Mutations in a minibinder against a bdelloid carbonyl reductase

The target was carbonyl reductase (NADPH) from Bdelloidea.

Target sequence: MAAQTNKNNSRVALITGGTKGIGFEVARQLAEKGIEVLIGSRDEIKGEIAAEKLASENLPVTYILIDVTNQATIDLAVTEVENAYGRLDILINNSSVSLKEPRPSELTLDIVRTNFEVNFFGAFAVTKAFLPLLRQSSAGRIVNVSSDLASFYFHEKSREPGLHCAYSASKSALNMLTLQLAKDLKEARIKVNACIPGNLTAMDLKTHHGHSIEVATKSIVFLATLPDDGPSGKFFGEDCEEEKW

Starting binder: MIIIRLQPKGRKLVVAVRREGSSEVLGLAILRFDRRLTTEEARAIGEAAKPIVRELMGDPDVPIRLEIVD

Modelled complex:
Amino acid sequence: MAAQTNKNNSRVALITGGTKGIGFEVARQLAEKGIEVLIGSRDEIKGEIAAEKLASENLPVTYILIDVTNQATIDLAVTEVENAYGRLDILINNSSVSLKEPRPSELTLDIVRTNFEVNFFGAFAVTKAFLPLLRQSSAGRIVNVSSDLASFYFHEKSREPGLHCAYSASKSALNMLTLQLAKDLKEARIKVNACIPGNLTAMDLKTHHGHSIEVATKSIVFLATLPDDGPSGKFFGEDCEEEKW
Amino acid sequence: MIIIRLQPKGRKLVVAVRREGSSEVLGLAILRFDRRLTTEEARAIGEAAKPIVRELMGDPDVPIRLEIVD
């Protein structure tokens, strides 16, 4: 019985970087809504442990190996999702890095390349590879987890010097991809939005502080589960209000 | 009670150990094979793991249930 997983005709979500932090908590919340959730990361042991924790709570969460910087893992993941479900309904590009940075005039190219490799090229590569499966959805959703540091409006308003130039640039690029893909995919009924997650500390995770977790994940869950008349091509704050680019 | 959860995934078997009612994973192993295992083969591995788990828990009489993911 090949991938006979018509279980409840539930939506299927993939979360990159979904095995820890905000991505893990988003996975829990989507699974609590009955969505089949695949949590992706490159660390197989930690990823399987994360999936097992949620499965022990009777949540439909499984691990999938995906390194957003390794095309071969992405292509294999597409095959796995196709075989198991035949479609993808929700893609959450959450994998991210933020290296420690000097001031922009002292920034090295290696730091810039590393931020872009994960935050932009990785999100692009995953999105491109999964598009055929997203087109099989009747209501596709792509959520690009971005940052307030991506915002030109935010930086023009700030008088502080840029201490996250490479990170900010990589997230700004992700925001532009969001805008352009939203226009391109309108006829395919795929919504594409970017969001600013709330802050989530290691202590918040350790203590399972529900209010802080809810605030940190709210915008991602909101955009992942939008109704048909919801927005596309927009940028949202942690309060789910539209932000300026 | 201890639960040994066995999940075949292609040519691998994910084996997870936890206490019933807890989300804490006490141990996890990934076994790889040259073919996909049957449910019966996964069960046999779980049965063989029981005495090892009992020794590691320090309780030779602890009840252990196998959960096999179809």

Every structure and binding effect described here was computed, and however plausible, none was measured.

Introducing V25→I into the binder was predicted to keep its affinity about the same. V25, in a binder loop, lay against target I49 and E52. The longer isoleucine kept both contacts and also reached target K53, with no evident benefit. The starting design remained the running best.

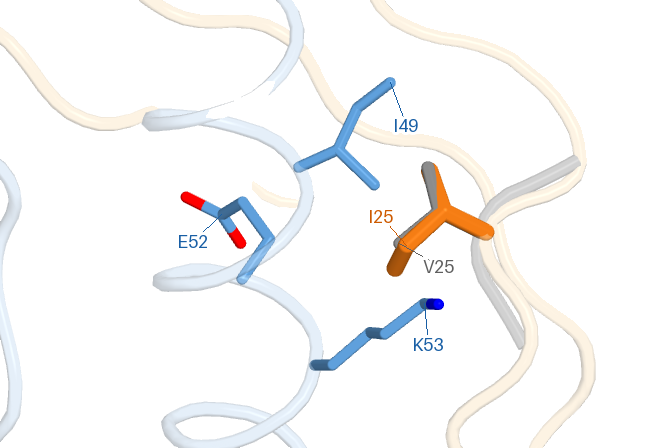
V25→I beside target I49, E52 and K53, with the old side chain gray, the new one orange and target residues blue. Dashes in these pictures mark polar contacts in a single prediction; some don't hold up in repeat predictions, and the text doesn't count them.

Carrying R5→Q, the binder was expected to attach far less firmly. R5, on the binder's first strand, had rested against target E52 and formed a salt bridge with it. The mutant could not be placed reliably on the target, so it was unclear whether losing the charge or something else about glutamine was responsible. R5 stayed.

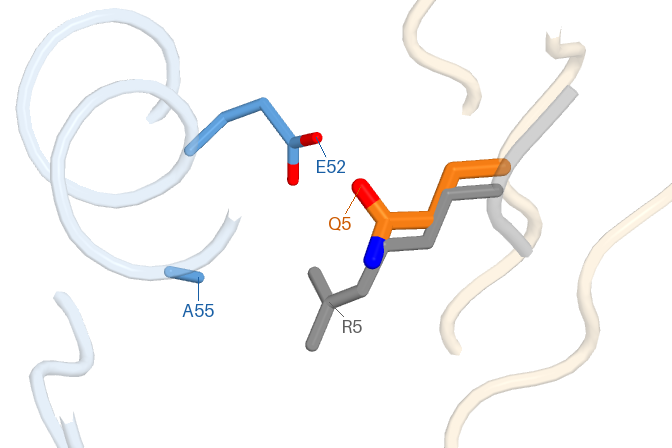
R5→Q with target E52 and A55.

R5→K, K9→R, V14→I and L28→R together: predicted binding deteriorated sharply versus the running best. Besides the R5 bridge, this disturbed binder K9, which paired with target E48 and hydrogen-bonded to the backbone of target Y63. Binder V14 and L28, on the second and third strands, had both touched target E48, and L28 also met target I49. No dependable bound structure emerged, no single mutation could be blamed, and all were dropped.

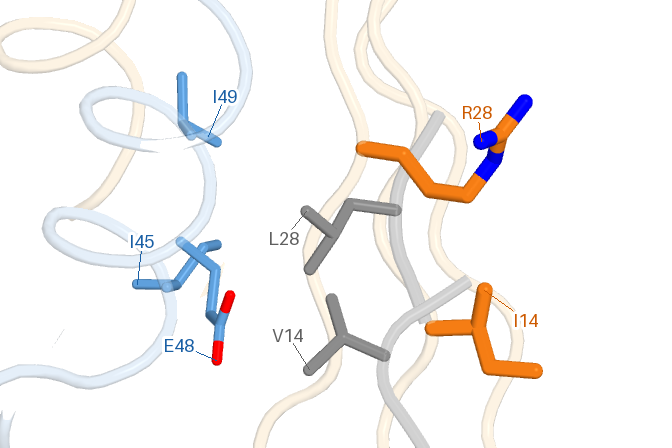
L28→R and V14→I with target I45, E48 and I49.

With R18→L and S23→D, the binder gripped the target worse in the prediction. Binder R18, on the second strand, had leaned on target S56, while loop residue S23 only grazed target K53, S56 and E57. The pair made the binder more negative near an acidic helix, a possible cause, but the mutant's placement was uncertain. Neither was kept.

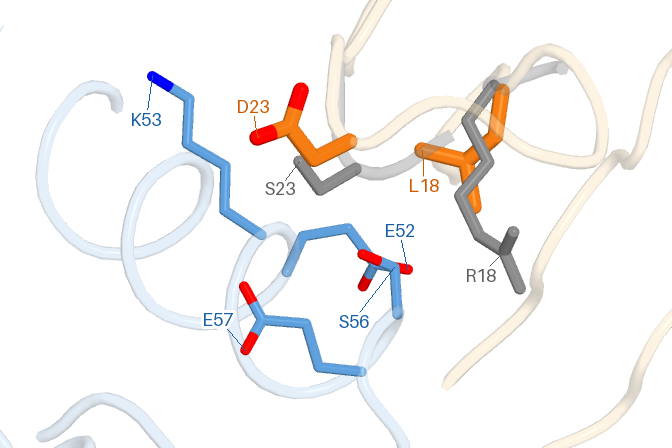
S23→D and R18→L with target E52, K53, S56 and E57.

The computed guess was that A16→K greatly weakened binding. Binder A16, on the second strand, sat directly against target E52. Lysine might seem a natural partner for glutamate, yet no credible complex formed. Probably there was room for a methyl group but not a long side chain. Alanine stayed.

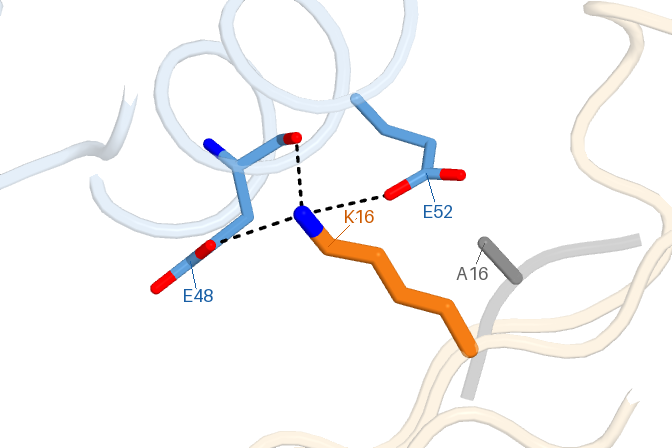
A16→K with target E48 and E52.

The short version for R5→P: likely no change in predicted binding. Proline still touched target E52, though it could not form the salt bridge. That bridge therefore seemed dispensable, and lost charge alone could not account for the glutamine result. The contacts did not explain why proline was tolerated. The running best kept R5.

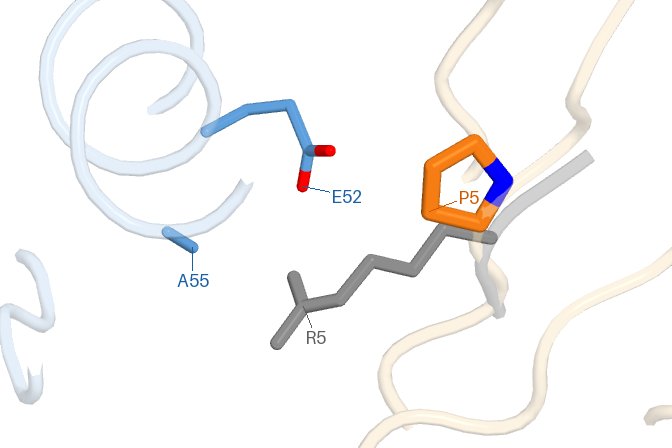
R5→P with target E52 and A55.

Introducing K9→W raised the binder's predicted affinity. Position 9, on the first strand, gave up its bonds to target E48 and Y63. Tryptophan instead nestled against target L38, T62, A84, Y85 and E80, and hydrogen-bonded to E80. Covering this largely nonpolar patch with a broad ring plausibly outweighed the lost salt bridge. Elsewhere, binder R5 reached target A55 and binder Q7 hydrogen-bonded to target T62, while binder L28 and I30 lost touch with target I49 and I45, respectively. This became the running best.

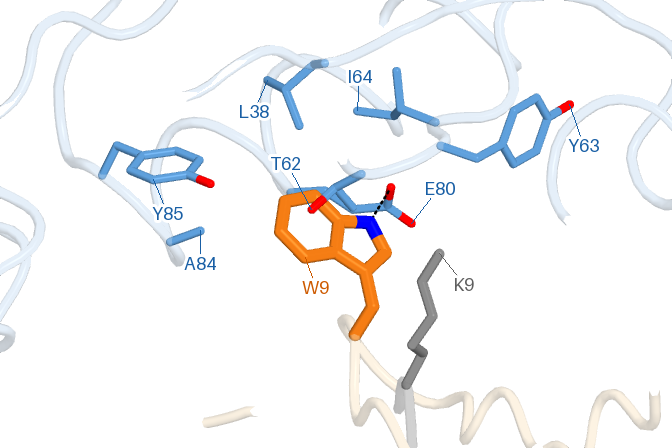
K9→W with target L38, T62, Y63, I64, E80, A84 and Y85.

Carrying A16→K on top of W9, the binder was modelled as attaching much less firmly. Binder A16 had still been pressed against target E52, and lysine again left no trustworthy placement. The repeat supported the idea of a tight space, and the mutation was discarded.

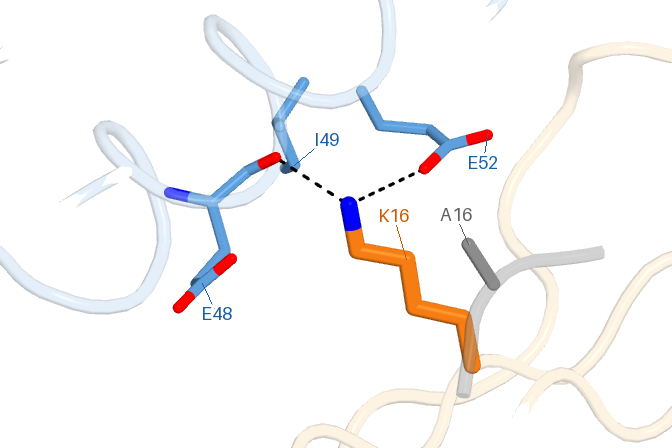
A16→K with target E48, I49 and E52.

For Q7→E, V14→I, R18→E and L28→Q combined, predicted binding fell far below the running best. In that design, binder Q7 bonded to target T62, V14 touched target E48, and L28 touched target I45 and E48. Binder R18 now bridged to target E52 as well as meeting S56. Adding glutamates opposite an acidic surface may have caused repulsion, but the complex was too uncertain to separate the effects. None was carried forward.

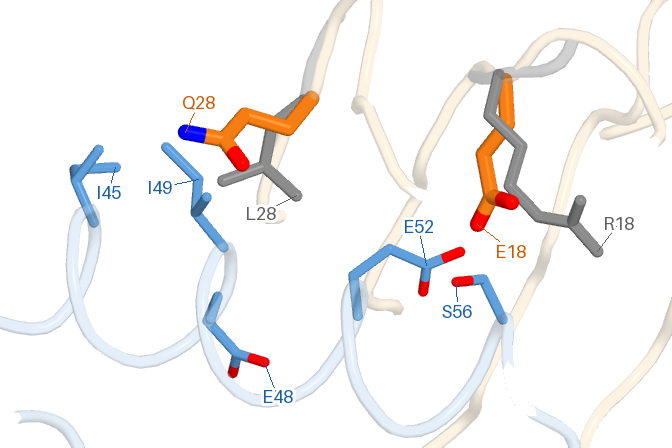
L28→Q and R18→E, laid onto the earlier design's pose, with target I45, E48, I49, E52 and S56.

With R18→E alone, the binder's predicted grip was far worse. No reliable arrangement was found. The mutation replaced the positive partner of target E52 with a like charge, which would be expected to repel it. This reversal could have been enough to sink the previous mutant too. R18 was retained.

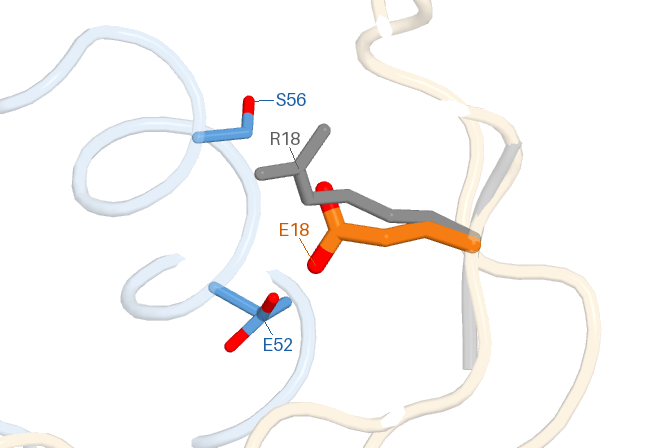
R18→E, laid onto the earlier design's pose, with target E52 and S56.

The prediction was that K12→S weakened binding severely. Binder K12, on the second strand, had formed salt bridges with target E44 and E48, a helical turn apart. Serine was too short and uncharged to replace them, which probably explained why the mutant found no convincing position. K12 stayed.

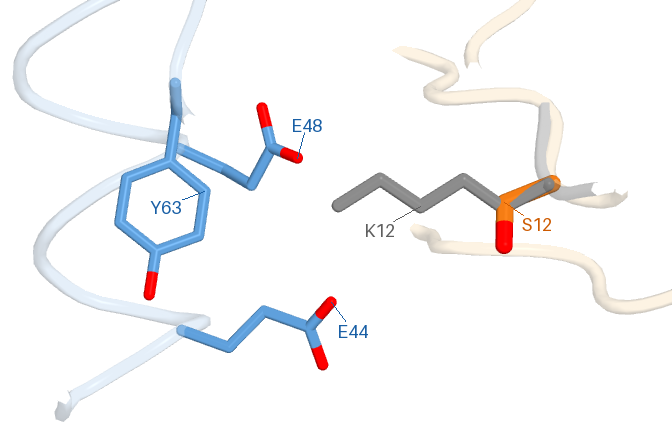
K12→S, laid onto the earlier design's pose, with target E44, E48 and Y63.

In short, Q7→H meant likely better binding in the model. Binder Q7, on the first strand, had hydrogen-bonded to target T62, and histidine laid its ring against that residue. A flat, less flexible side chain may have fitted this edge of the target's sheet better. The mutant, with H7 and W9, became the running best.

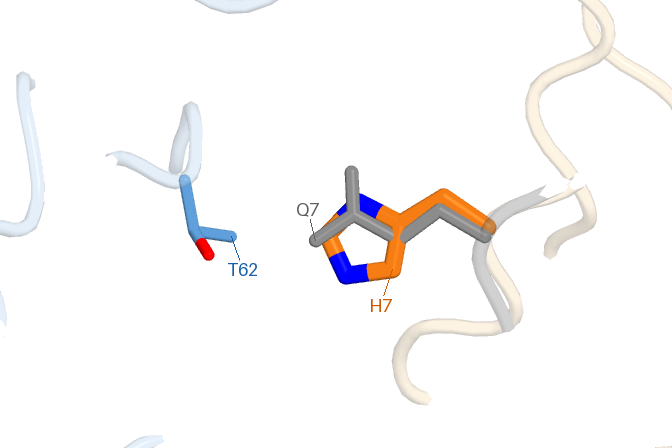
Q7→H with target T62.

Introducing K12→R, V14→N, R18→H and S23→K lowered predicted affinity by a wide margin. Binder K12 had bridged target E44 and E48, and V14 had touched E48. Binder R18 had met target S56, and S23 had brushed target K53 and S56. Arginine preserved the charge at 12 but changed its shape, and asparagine made a snug nonpolar position polar. Either might have mattered, but without a dependable structure the cause stayed open. All were rejected.

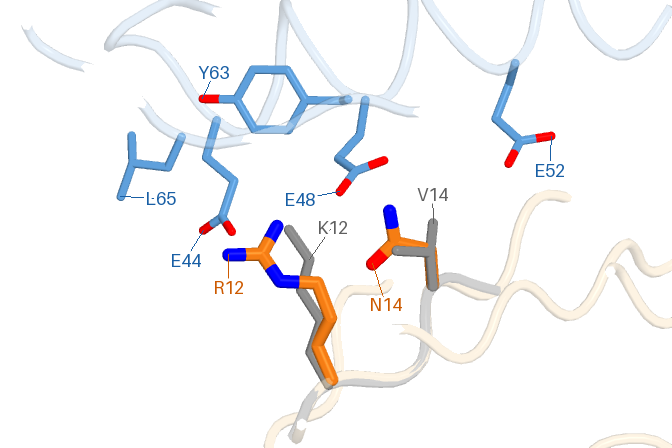
K12→R and V14→N, laid onto the earlier design's pose, with target E44, E48, E52, Y63 and L65.

Carrying R18→N and E67→Q, the binder was predicted to attach more firmly. N18 only skimmed target S56. On the binder's fourth strand, E67 had made no lasting contact, whereas Q67 hydrogen-bonded to N58 in a target loop. Binder R5 traded its side-on contact with target E52 for a hydrogen bond to that residue's backbone, and reached target S56. Binder H7 also bonded to target E52, while binder L28 lost target I45. The added bonds may have produced the gain, though neither mutation was tested alone. Both entered the running best.

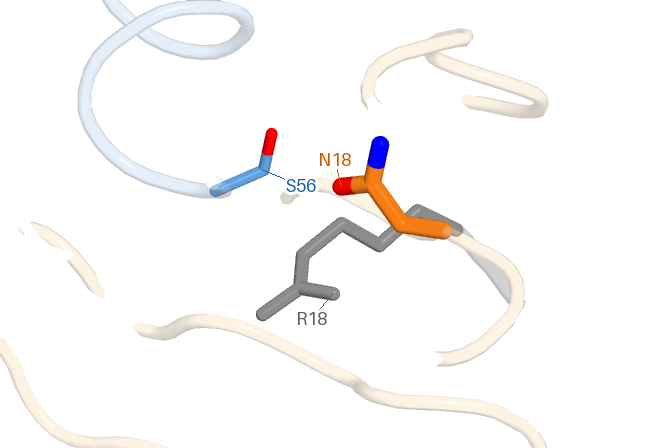
R18→N with target S56.

Under H7→R and W9→K, computed binding deteriorated greatly versus the running best. Binder H7 had touched and hydrogen-bonded to target E52 and T62, while arginine offered only a salt bridge to E52. K9 regained the backbone bond to target Y63 but abandoned the patch that tryptophan had covered. Binder L28 and I30 recovered target I49 and I45, while binder R5 lost target A55 and its backbone bond to E52, and binder V14 lost a contact with E52. Extra positive charge apparently could not substitute for the rings, so H7 and W9 stayed.

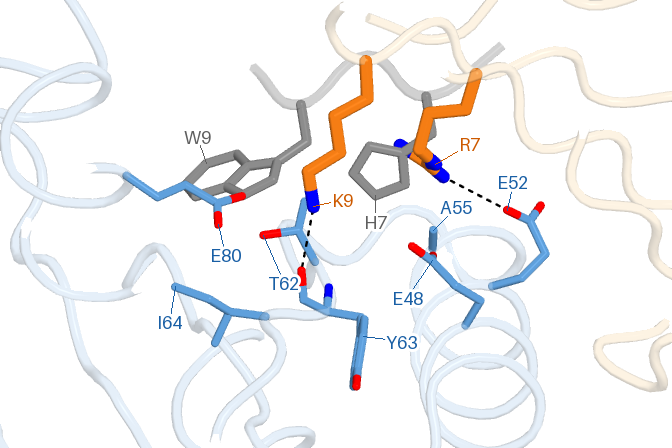
W9→K and H7→R with target E48, E52, A55, T62, Y63, I64 and E80.

With R11→P, V25→I, I52→T and I68→V, the binder was expected to grip the target better. Binder I25 again added target K53 to its contacts with I49 and E52, although that mutation alone had earlier changed little. Binder positions 11 (loop), 52 (helix) and 68 (fourth strand) had no persistent target contact before or after. Binder R36 came near target K7, a like charge. The contacts did not explain the gain, and all these mutations were kept.

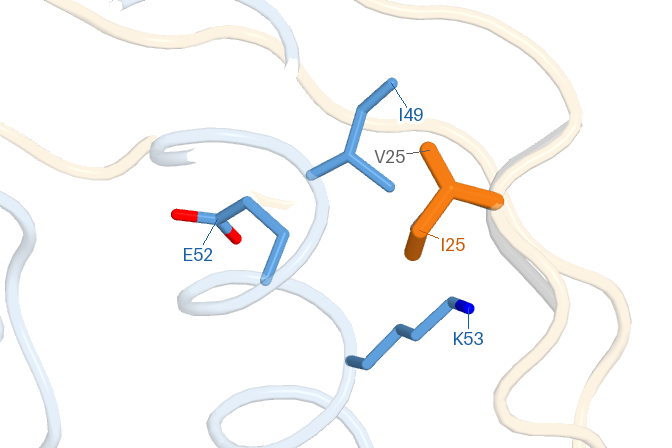
V25→I with target I49, E52 and K53.

That last mutant was the best overall, with a confidently modelled interface and far better predicted binding than the start. It carried Q7→H, K9→W, R11→P, R18→N, V25→I, I52→T, E67→Q and I68→V.

Final binder: MIIIRLHPWGPKLVVAVNREGSSEILGLAILRFDRRLTTEEARAIGEAAKPTVRELMGDPDVPIRLQVVD

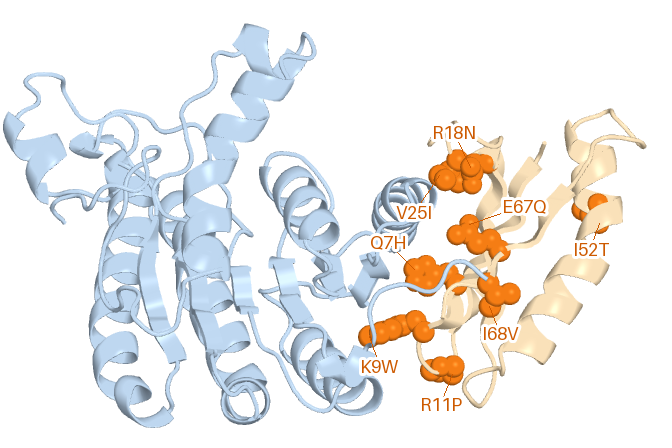
The whole final complex, with the target pale blue, the binder pale orange and side chains that differ from the start as orange spheres.

The predictions favored a binder sheet lying across the target's acidic helix face at E44, E48 and E52, with rings reaching the neighbouring surface. The clearest preferences were tryptophan at binder position 9 for the patch around target L38, A84 and Y85, histidine at 7 against target T62, lysine at 12 between target E44 and E48, and a small residue at 16 against target E52. Nonpolar binder residues V14, I25, L28 and I30 lined the helix, and binder R32 bridged to target E44, though their individual importance was not established. Arginine or proline suited binder position 5, and neutral amides at 18 and 67 were favored as a pair.

The changes to avoid were glutamine at binder position 5, serine at 12, lysine at 16, glutamate at 18, and exchanging both rings for basic side chains. Despite the target's acidic face, positive charge appeared to help only where it fitted.